A phenylalanine at the start of a helix, close to the edge of a β-sheet, marked this site. The target was a polymerase nucleotidyl transferase domain-containing protein from unclassified Chloroflexota, possibly just one domain of it. All structures and binding effects here were computed predictions, not measurements.

Target sequence: MGEKGIRIRDIEHLKELLCGSPVAIKTAFLFGSRARGDYLEESDWDIMIISPEFANISFPDRATIFLRKIPLRRVELLCYTEKEFEERIGEIGIVAEATKGKRLV

Starting minibinder, 93 residues: MKYTFEEIVEKARELAEERNKNYEPEVEIKFYVTRDGDMVILSAEAPEFMFSYYFPDDYDLDYAADRAFEFLDEFLEFYDITNPNIRVIPREQ

Predicted starting complex, target first:
């Protein structure tokens, strides 16, 4: 049998997976080496997800909700509410840095 | 699951202790080890950042835990945090 979970092939595959997501996604960004194009085959996918479904959910449960539905392998997930995203986008930090990558949704 | 939940938690505690200092910390970091059925998710939460990493069941324990802490190290470096206090919090769902 093969590996459990979904291995992302490329950016277009990732966009398709997120587009069909049973978890509502307001917007999402790919950042890090996969967005810059200087990745290795074994590099993780750095993904920021903004979702209304994360509202009123404690941080450690957000990724669980997402990954139970879309079990992506080799990913680092930044799971934010829209309010958290808006509060941080105007500041120097990882949120602003992630938006410099590629928009996925 | 190849490893017990307790083994994963203990490995995370070891890695946290390697980074924690005896002095007054700059930032408190909650490092969650969450079991949800057959999934284990490693997460870090600090005022400045948060991330989650899915623990693959086909990775060895050292490799997977080291990957999660490499992500944490990248955030510590990005925010110039040299004296964290990382508290490991096991959670079973």
């Amino acid at each position: 049998m093969g590996e459990k979970g979904i291995r992302i092939r490329d950016i277009e595959h990732l966009k398709e997976l997120l587009c069909g997501s049973p978890v509502a996604i307001k917007t999402a960004f790919l950042f890090g080496s996969r967005a810059r194009g200087d990745y290795l085959e074994e590099s993780d996918w750095d993904i920021m997800i903004i979702s209304p479904e994360f509202a009123n959910i404690s941080f450690p449960d957000r990724a669980t909700i997402f990954l139970r539905k879309i079990p992506l392998r080799r990913v680092e997930l930044l799971c934010y509410t829209e309010k958290e995203f808006e509060e941080r986008i105007g500041e120097i930090g990882i949120v602003a840095e992630a938006t410099k990558g590629k928009r996925l949704v | 699951m190849k490893y017990t939940f307790e083994e994963i938690v203990e490995k995370a505690r070891e890695l946290a202790e390697e980074r924690n200092k005896n002095y007054e910390p700059e930032v408190e970091i909650k490092f969650y080890v969450t079991r949800d059925g057959d999934m284990v998710i490693l997460s870090a939460e600090a005022p400045e950042f948060m991330f989650s990493y899915y623990f693959p069941d086909d990775y060895d324990l050292d490799y997977a835990a080291d990957r999660a802490f490499e992500f944490l190290d990248e955030f510590l470096e990005f925010y110039d945090i040299t004296n964290p206090n990382i508290r490991v919090i096991p959670r079973e769902q």

The binder's third strand paired with the target's strand at Leu77, and its second helix lay against target Glu76, Gly93 and Ile94. A script made each trial's swaps on the running best, which was replaced only by an improvement. Residues below belong to the binder unless marked as the target's.

## Trial 1

Met39Pro, Met50Arg, Phe78Leu and Gln93His probably left the modelled binder holding less tightly. Pro39 lost methionine's packing on target Leu67 and Arg68, and proline generally suits strands poorly. Arg50 formed a salt bridge with target Glu84 but sat near the like charges of target Arg62 and Arg88. Leu78 kept its neighbours, while His93 dropped a hydrogen bond to target Asp61.

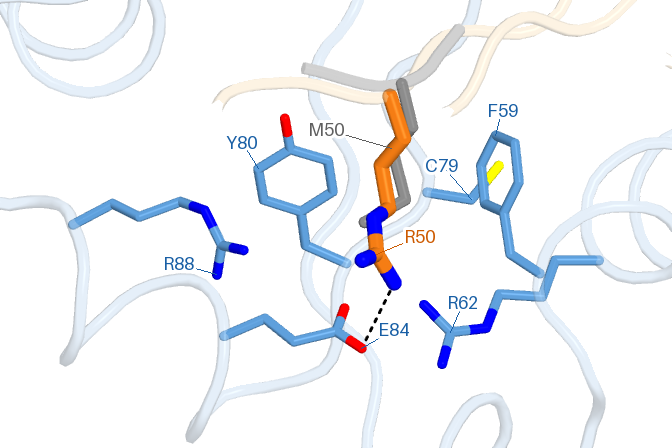
Met50Arg near target Phe59, Arg62, Tyr80, Glu84 and Arg88, with the old side chain gray, the new one orange and target residues blue. Here and below, any dashes link polar atoms that lie close in one sampled model; only those that persist from model to model count as bonds in the text.

## Trial 2

The predicted consequence of Tyr54Ser was weakened binding. On the third strand, serine hydrogen-bonded to the backbone of target Leu72 and paired backbone to backbone with target Arg74 and Val75. It lost the ring's packing on target Leu67, which in this setting may have been worth more.

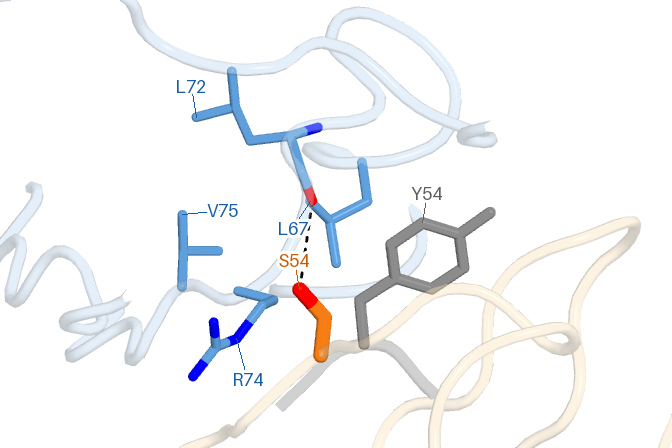
Tyr54Ser beside target Leu67, Leu72, Arg74 and Val75.

## Trial 3

For Phe75Tyr, predicted affinity went up. The ring, on the second helix, still packed on target Glu76 and Ile94, and its new hydroxyl hydrogen-bonded to that glutamate. Giving the carboxylate a partner without sacrificing packing likely explained the gain. This became the running best.

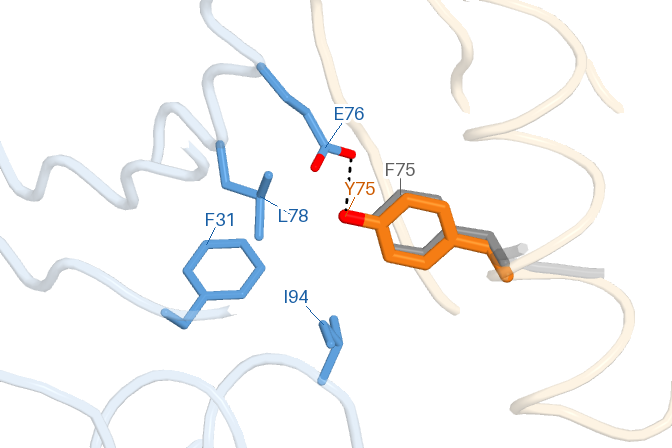
Phe75Tyr with target Glu76, Leu78 and Ile94.

## Trial 4

With Tyr53His, predicted binding suffered. This third-strand tyrosine had packed on target Val75, whereas histidine hydrogen-bonded to target Asp44. Met39 and Ile41 also came away from target Leu67. The polar contact apparently did not repay the lost hydrophobic cover.

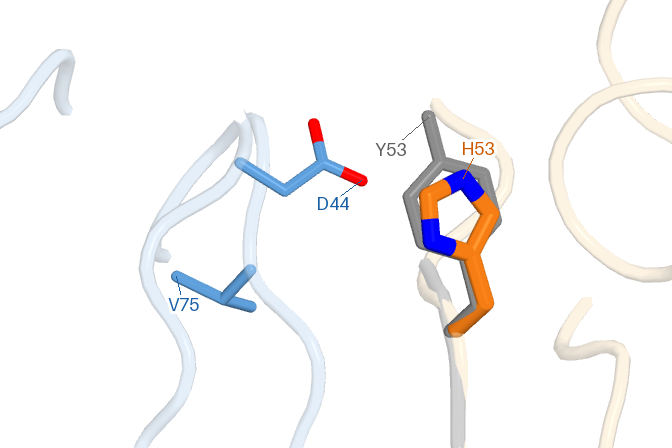
Tyr53His near target Asp44 and Val75.

## Trial 5

Glu45Ile, Tyr53Lys, Asp58Leu and Tyr63Phe probably left the modelled binder holding far less tightly. Lys53 traded packing on target Val75 for a salt bridge with target Asp44, and Ile45 added contact with target Pro60. However, Leu58 lost a salt bridge with target Arg73, and Phe63 lost a hydrogen bond to target Arg74. Stripping polar partners from both arginines may have contributed.

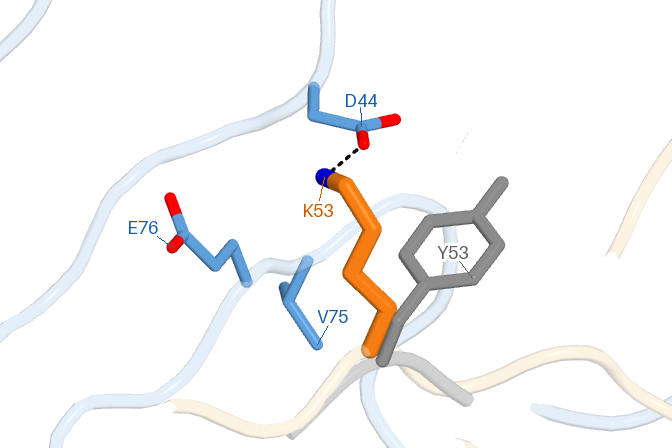
Tyr53Lys with target Asp44, Val75 and Glu76.

## Trial 6

The computed consequence of Tyr79Ala was weaker binding. From the second helix, tyrosine had packed on target Gly93 and hydrogen-bonded to the backbone of target Ile94. Alanine reached neither. Glycine leaves the backbone exposed, which plausibly suited a flat ring with a polar tip.

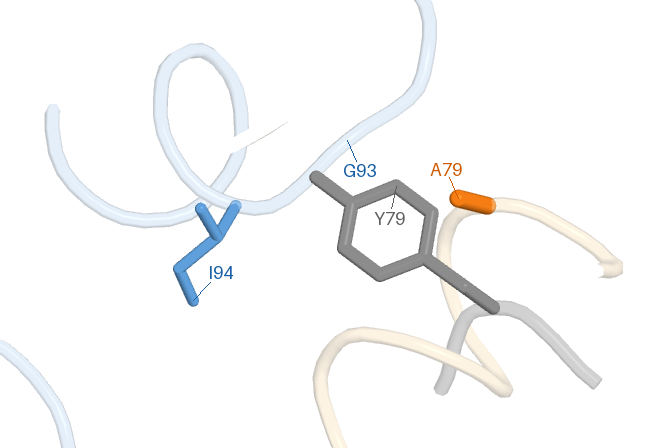
Tyr79Ala opposite target Gly93 and Ile94.

## Trial 7

For Phe31Ile, Gly37Lys, Tyr54Ser and Phe78Leu, predicted affinity rose. Ser54 made the same backbone contacts as in trial 2, but this time also packed on target Leu67. Lys37, in a loop, lay against target Arg68 despite their like charges. Leu78 kept target Gly93 and Ile94, and Ile31 had no lasting target contact.

All four entered the running best, with none separately creditable. Since Tyr54Ser alone had been unfavorable, its value seemed to depend on its surroundings.

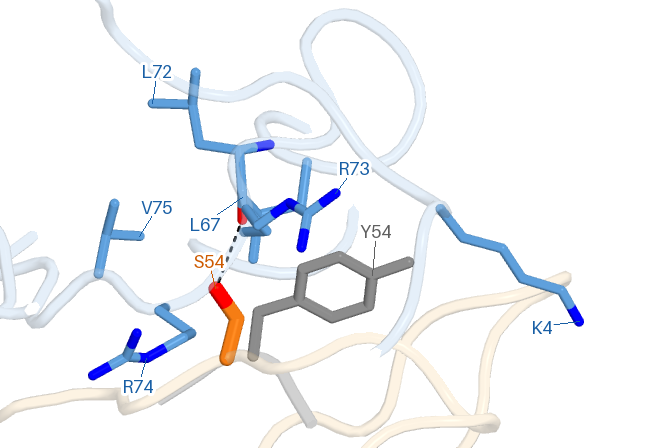
Tyr54Ser among target Leu67, Leu72, Arg73, Arg74 and Val75.

## Trial 8

With Ser43Leu, Ser54Met, Phe55Tyr and Arg91Tyr, predicted binding suffered badly. Met54 still touched target Leu67 but lost serine's hydrogen bonds to target Leu72, Arg74 and Val75, perhaps loosening the strand pairing. Tyr91 replaced a salt bridge to target Asp61 with a hydrogen bond. Leu43 added packing on target Pro60, and Tyr55 made no stable contact.

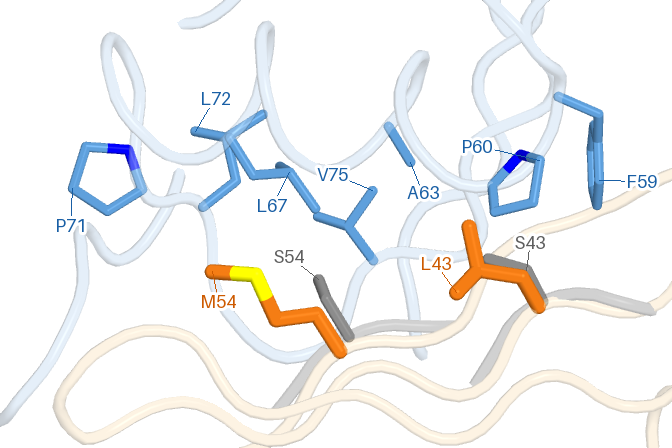
Ser54Met and Ser43Leu near target Phe59, Pro60, Leu67, Leu72 and Val75.

## Trial 9

Glu45Leu, Met50Leu, Phe51Ile and Tyr53Ala probably left the modelled binder holding less tightly, in a different pose. Met50 had covered target Phe59 and Tyr80, and Phe51 target Glu76 and Leu78. Tyr53 had packed on target Asp44, Arg74 and Val75, hydrogen-bonding to the aspartate. Leu50 now occupied that last patch, while the other new residues only grazed the target. These third-strand side chains had seemingly helped fix the alignment.

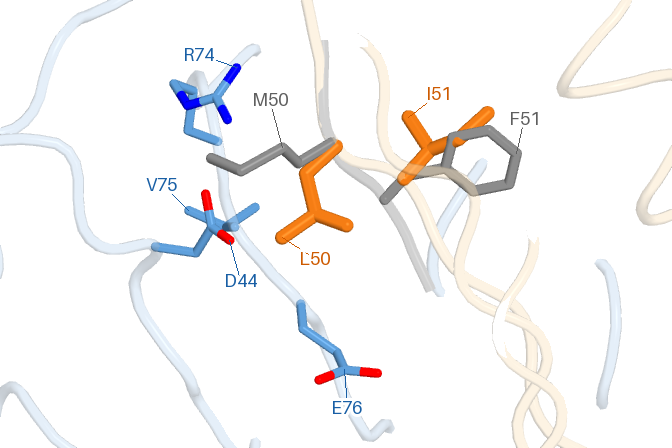
Met50Leu and Phe51Ile, with the designs superimposed, near target Asp44, Arg74, Val75 and Glu76.

## Trial 10

The predicted consequence of Tyr32Glu, Ala44Phe, Phe51Leu and Tyr53Leu was greatly weakened binding, and the pose changed. Glu32 lost the first strand's packing on target Phe59 and Pro60, a greasy patch ill suited to a carboxylate. Phe44 found no partner, Leu51 left target Glu76 and Leu78, and Leu53 moved to target Pro60.

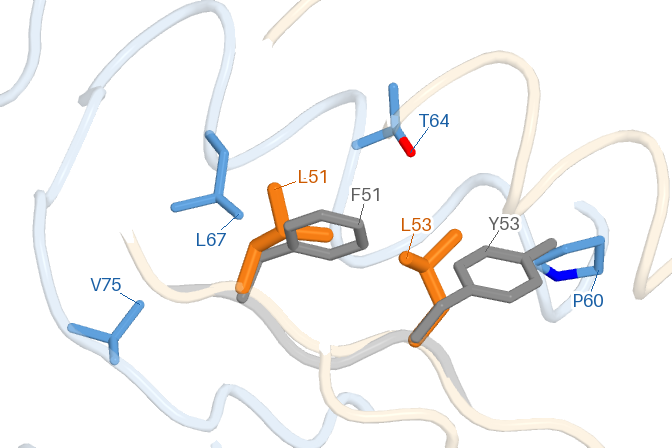
Tyr53Leu and Phe51Leu, with the designs superimposed, near target Pro60, Thr64, Leu67 and Val75.

## Trial 11

For Tyr32Leu, Met50Arg, Ser52Trp and Tyr79His, predicted affinity fell sharply. No reliable placement emerged, so new contacts could not be read. Ser52 had paired its backbone with target Leu77, where tryptophan may not have fitted, but the other swaps also altered interface residues.

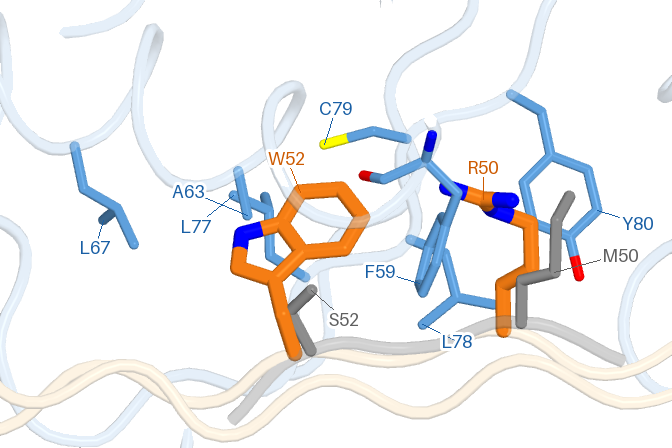
Ser52Trp and Met50Arg, overlaid on the running best, near target Phe59, Ala63, Leu77 and Tyr80.

## Trial 12

With Tyr53Phe, predicted binding suffered severely. Removing only the hydroxyl abolished the hydrogen bond to target Asp44, and the binder settled elsewhere, with the ring on target Pro60 instead of target Arg74 and Val75. Histidine had reached the aspartate and still fallen short, so this position seemed to need both tyrosine's ring and its polar tip.

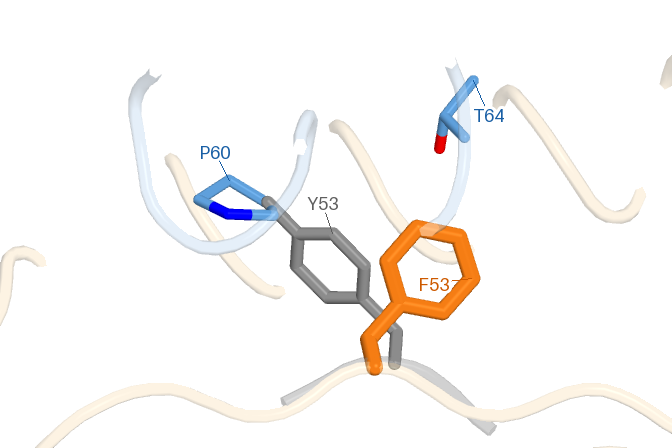
Tyr53Phe, with the designs superimposed, near target Pro60 and Thr64.

## Trial 13

Ile29Val probably left the modelled binder holding about as tightly. Neither side chain kept contact with the target, and both are β-branched residues suited to the first strand. The swap was not carried forward.

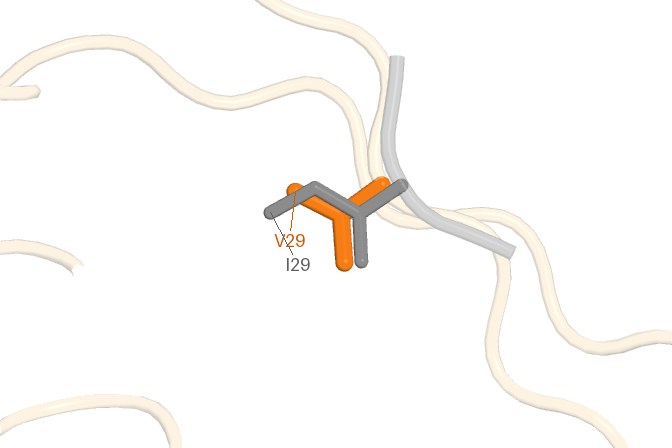
Ile29Val, with no target residue near enough to draw.

## Trial 14

The predicted consequence of Tyr32Phe, Arg35Leu, Tyr59Phe and Phe71Leu was strengthened binding. Phe32 kept target Pro60 but left target Phe59. The binder's own Phe59 packed on target Arg74 without the former hydrogen bond. Leu71 kept target Glu76 while withdrawing from target Asp44 and Asp46, and Leu35 made no lasting contact.

Elsewhere, Asp58 gained a salt bridge with target Lys4. Taking a hydrophobic ring away from the aspartates may have helped, though the contacts did not clearly explain the gain. All four joined the running best.

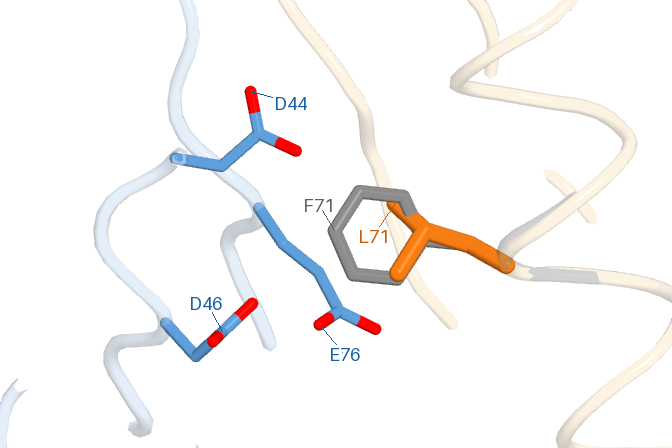
Phe71Leu beside target Asp44, Asp46 and Glu76.

## Trial 15

For Glu45Ala, Asp57Thr, Phe59Ile and Arg91Trp, predicted affinity stayed about level. In the loops, Thr57 and Trp91 replaced salt bridges with hydrogen bonds to the same partners, target Lys4 and Asp61 respectively. Ala45 packed on target Phe59, and Ile59 on target Arg73 and Arg74. These exchanges may have balanced out, and none was kept.

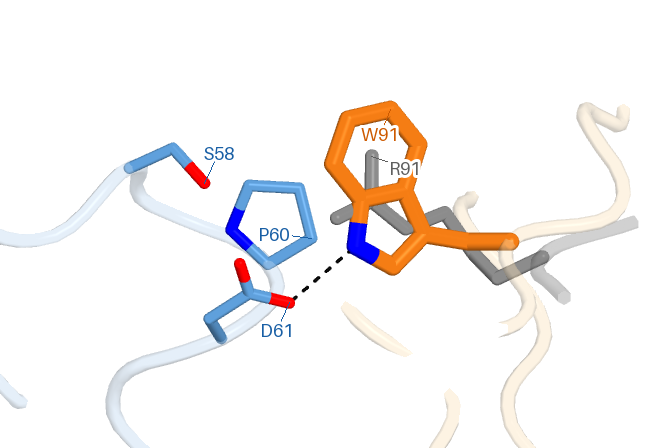
Arg91Trp with target Ser58, Pro60 and Asp61.

## Trial 16

With Asp38Gln, Met39Ile, Ile41Asn and Tyr63Glu, predicted binding suffered. On the second strand, Ile41 had packed on target Thr64 and Leu67, which polar asparagine only brushed. Ile39 reached that leucine but left target Pro71 and Arg73. Gln38 reduced a salt bridge with target Lys4 to a hydrogen bond, and Glu63 found no partner. Both packing and charge pairing may have contributed to the loss.

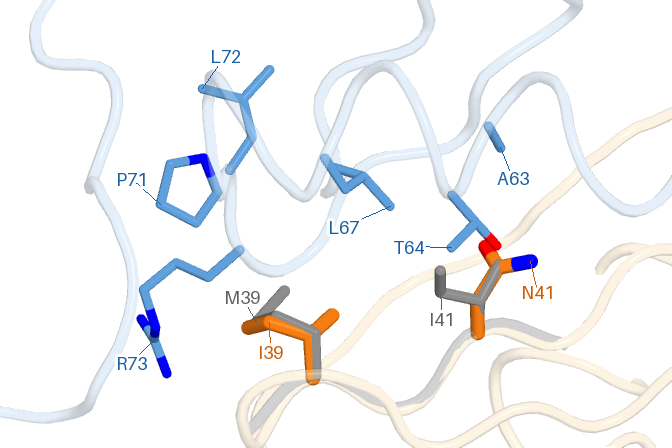
Met39Ile and Ile41Asn near target Thr64, Leu67, Pro71 and Arg73.

## Trial 17

Ser52Arg probably left the modelled binder holding far less tightly, with no dependable docking position. Serine's contact with target Leu77 had run through the backbone, yet changing only the side chain was enough to upset the complex. A long, charged residue likely had no room between the paired strands and the target's helix.

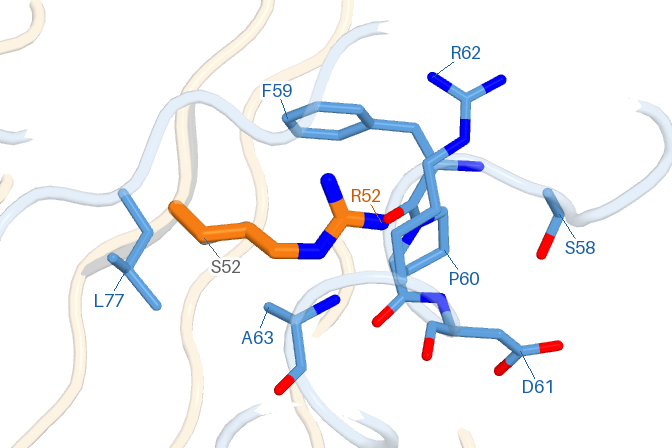
Ser52Arg, overlaid on the running best, near target Phe59, Arg62, Ala63 and Leu77.

## Trial 18

The computed consequence of Pro47Glu, Ser52Tyr, Ser54Asp and Tyr79Ser was much weaker binding, with a shifted pose. Tyr52 packed on target Ala63, Leu67, Val75 and Leu77 but lost the backbone pairing, again suggesting that bulk there pried the strands apart. Asp54 gained a salt bridge with target Arg73 while losing most of serine's contacts. Ser79 let go of target Gly93 and Ile94, and Glu47 retained the backbone bond to target Arg88.

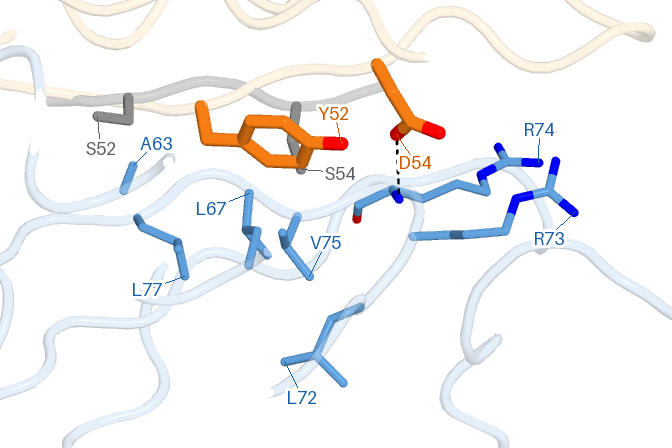
Ser52Tyr and Ser54Asp among target Ala63, Leu67, Arg73, Val75 and Leu77.

## Trial 19

For Asp36Tyr, Phe51Leu, Asp58Glu and Leu78Ile, predicted affinity dropped steeply. Tyr36 lost the salt bridge with target Arg68 and the packing on target Thr64. Glu58 switched its salt bridge from target Lys4 to Arg74, and Ile78 lost target Ile94. Leu51 still touched target Glu76 and Leu78, though perhaps less fully than a ring. No single cause was isolated.

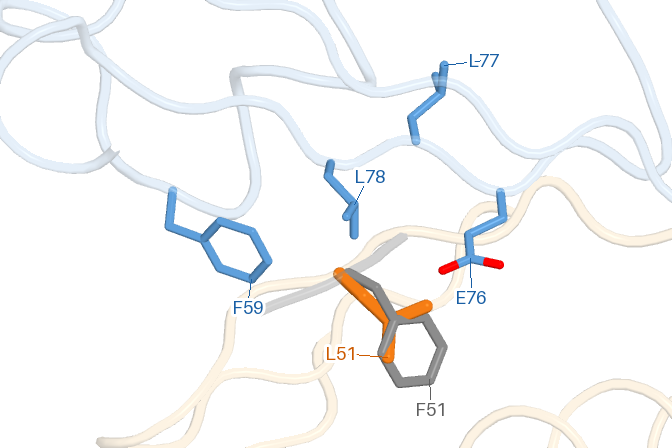
Phe51Leu near target Phe59, Glu76, Leu77 and Leu78.

## What the predictions favored

The overall best came from trial 14, with a confidently modelled interface and predicted binding far better than the start. It carried Phe31Ile, Tyr32Phe, Arg35Leu, Gly37Lys, Tyr54Ser, Tyr59Phe, Phe71Leu, Phe75Tyr and Phe78Leu.

Final sequence: MKYTFEEIVEKARELAEERNKNYEPEVEIKIFVTLDKDMVILSAEAPEFMFSYSFPDDFDLDYAADRAFELLDEYLELYDITNPNIRVIPREQ

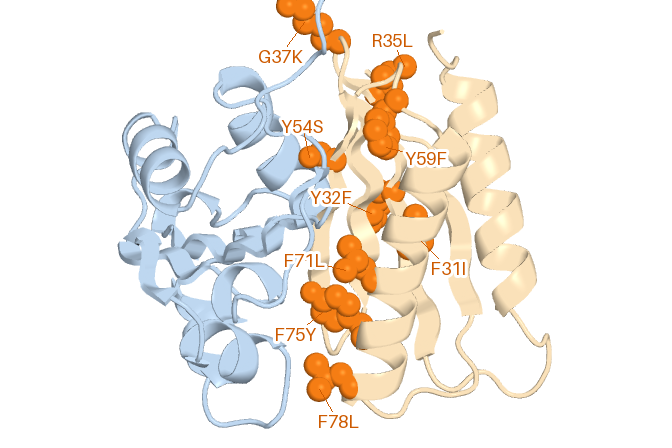
The final complex, with the target pale blue, the binder pale orange and side chains changed from the start as orange spheres.

The predictions favored a binder strand paired along target Arg74 to Leu77. Single swaps gave the firmest guidance: a small serine at binder position 52, and tyrosines at 53, 75 and 79, whose rings packed while their hydroxyls could reach target Asp44, Glu76 and the Ile94 backbone respectively. Serine at 54 was favored only alongside other changes.

Grouped swaps suggested, less firmly, keeping hydrophobic Met50 on target Phe59, Phe51 on target Leu78 and Ile41 on target Leu67, with aspartates at 36, 38 and 58 facing target Arg68 and Lys4. The predictions argued against bulk at 52, replacing Tyr53, shortening Tyr79, and adding side-chain contacts at the expense of the strand pairing.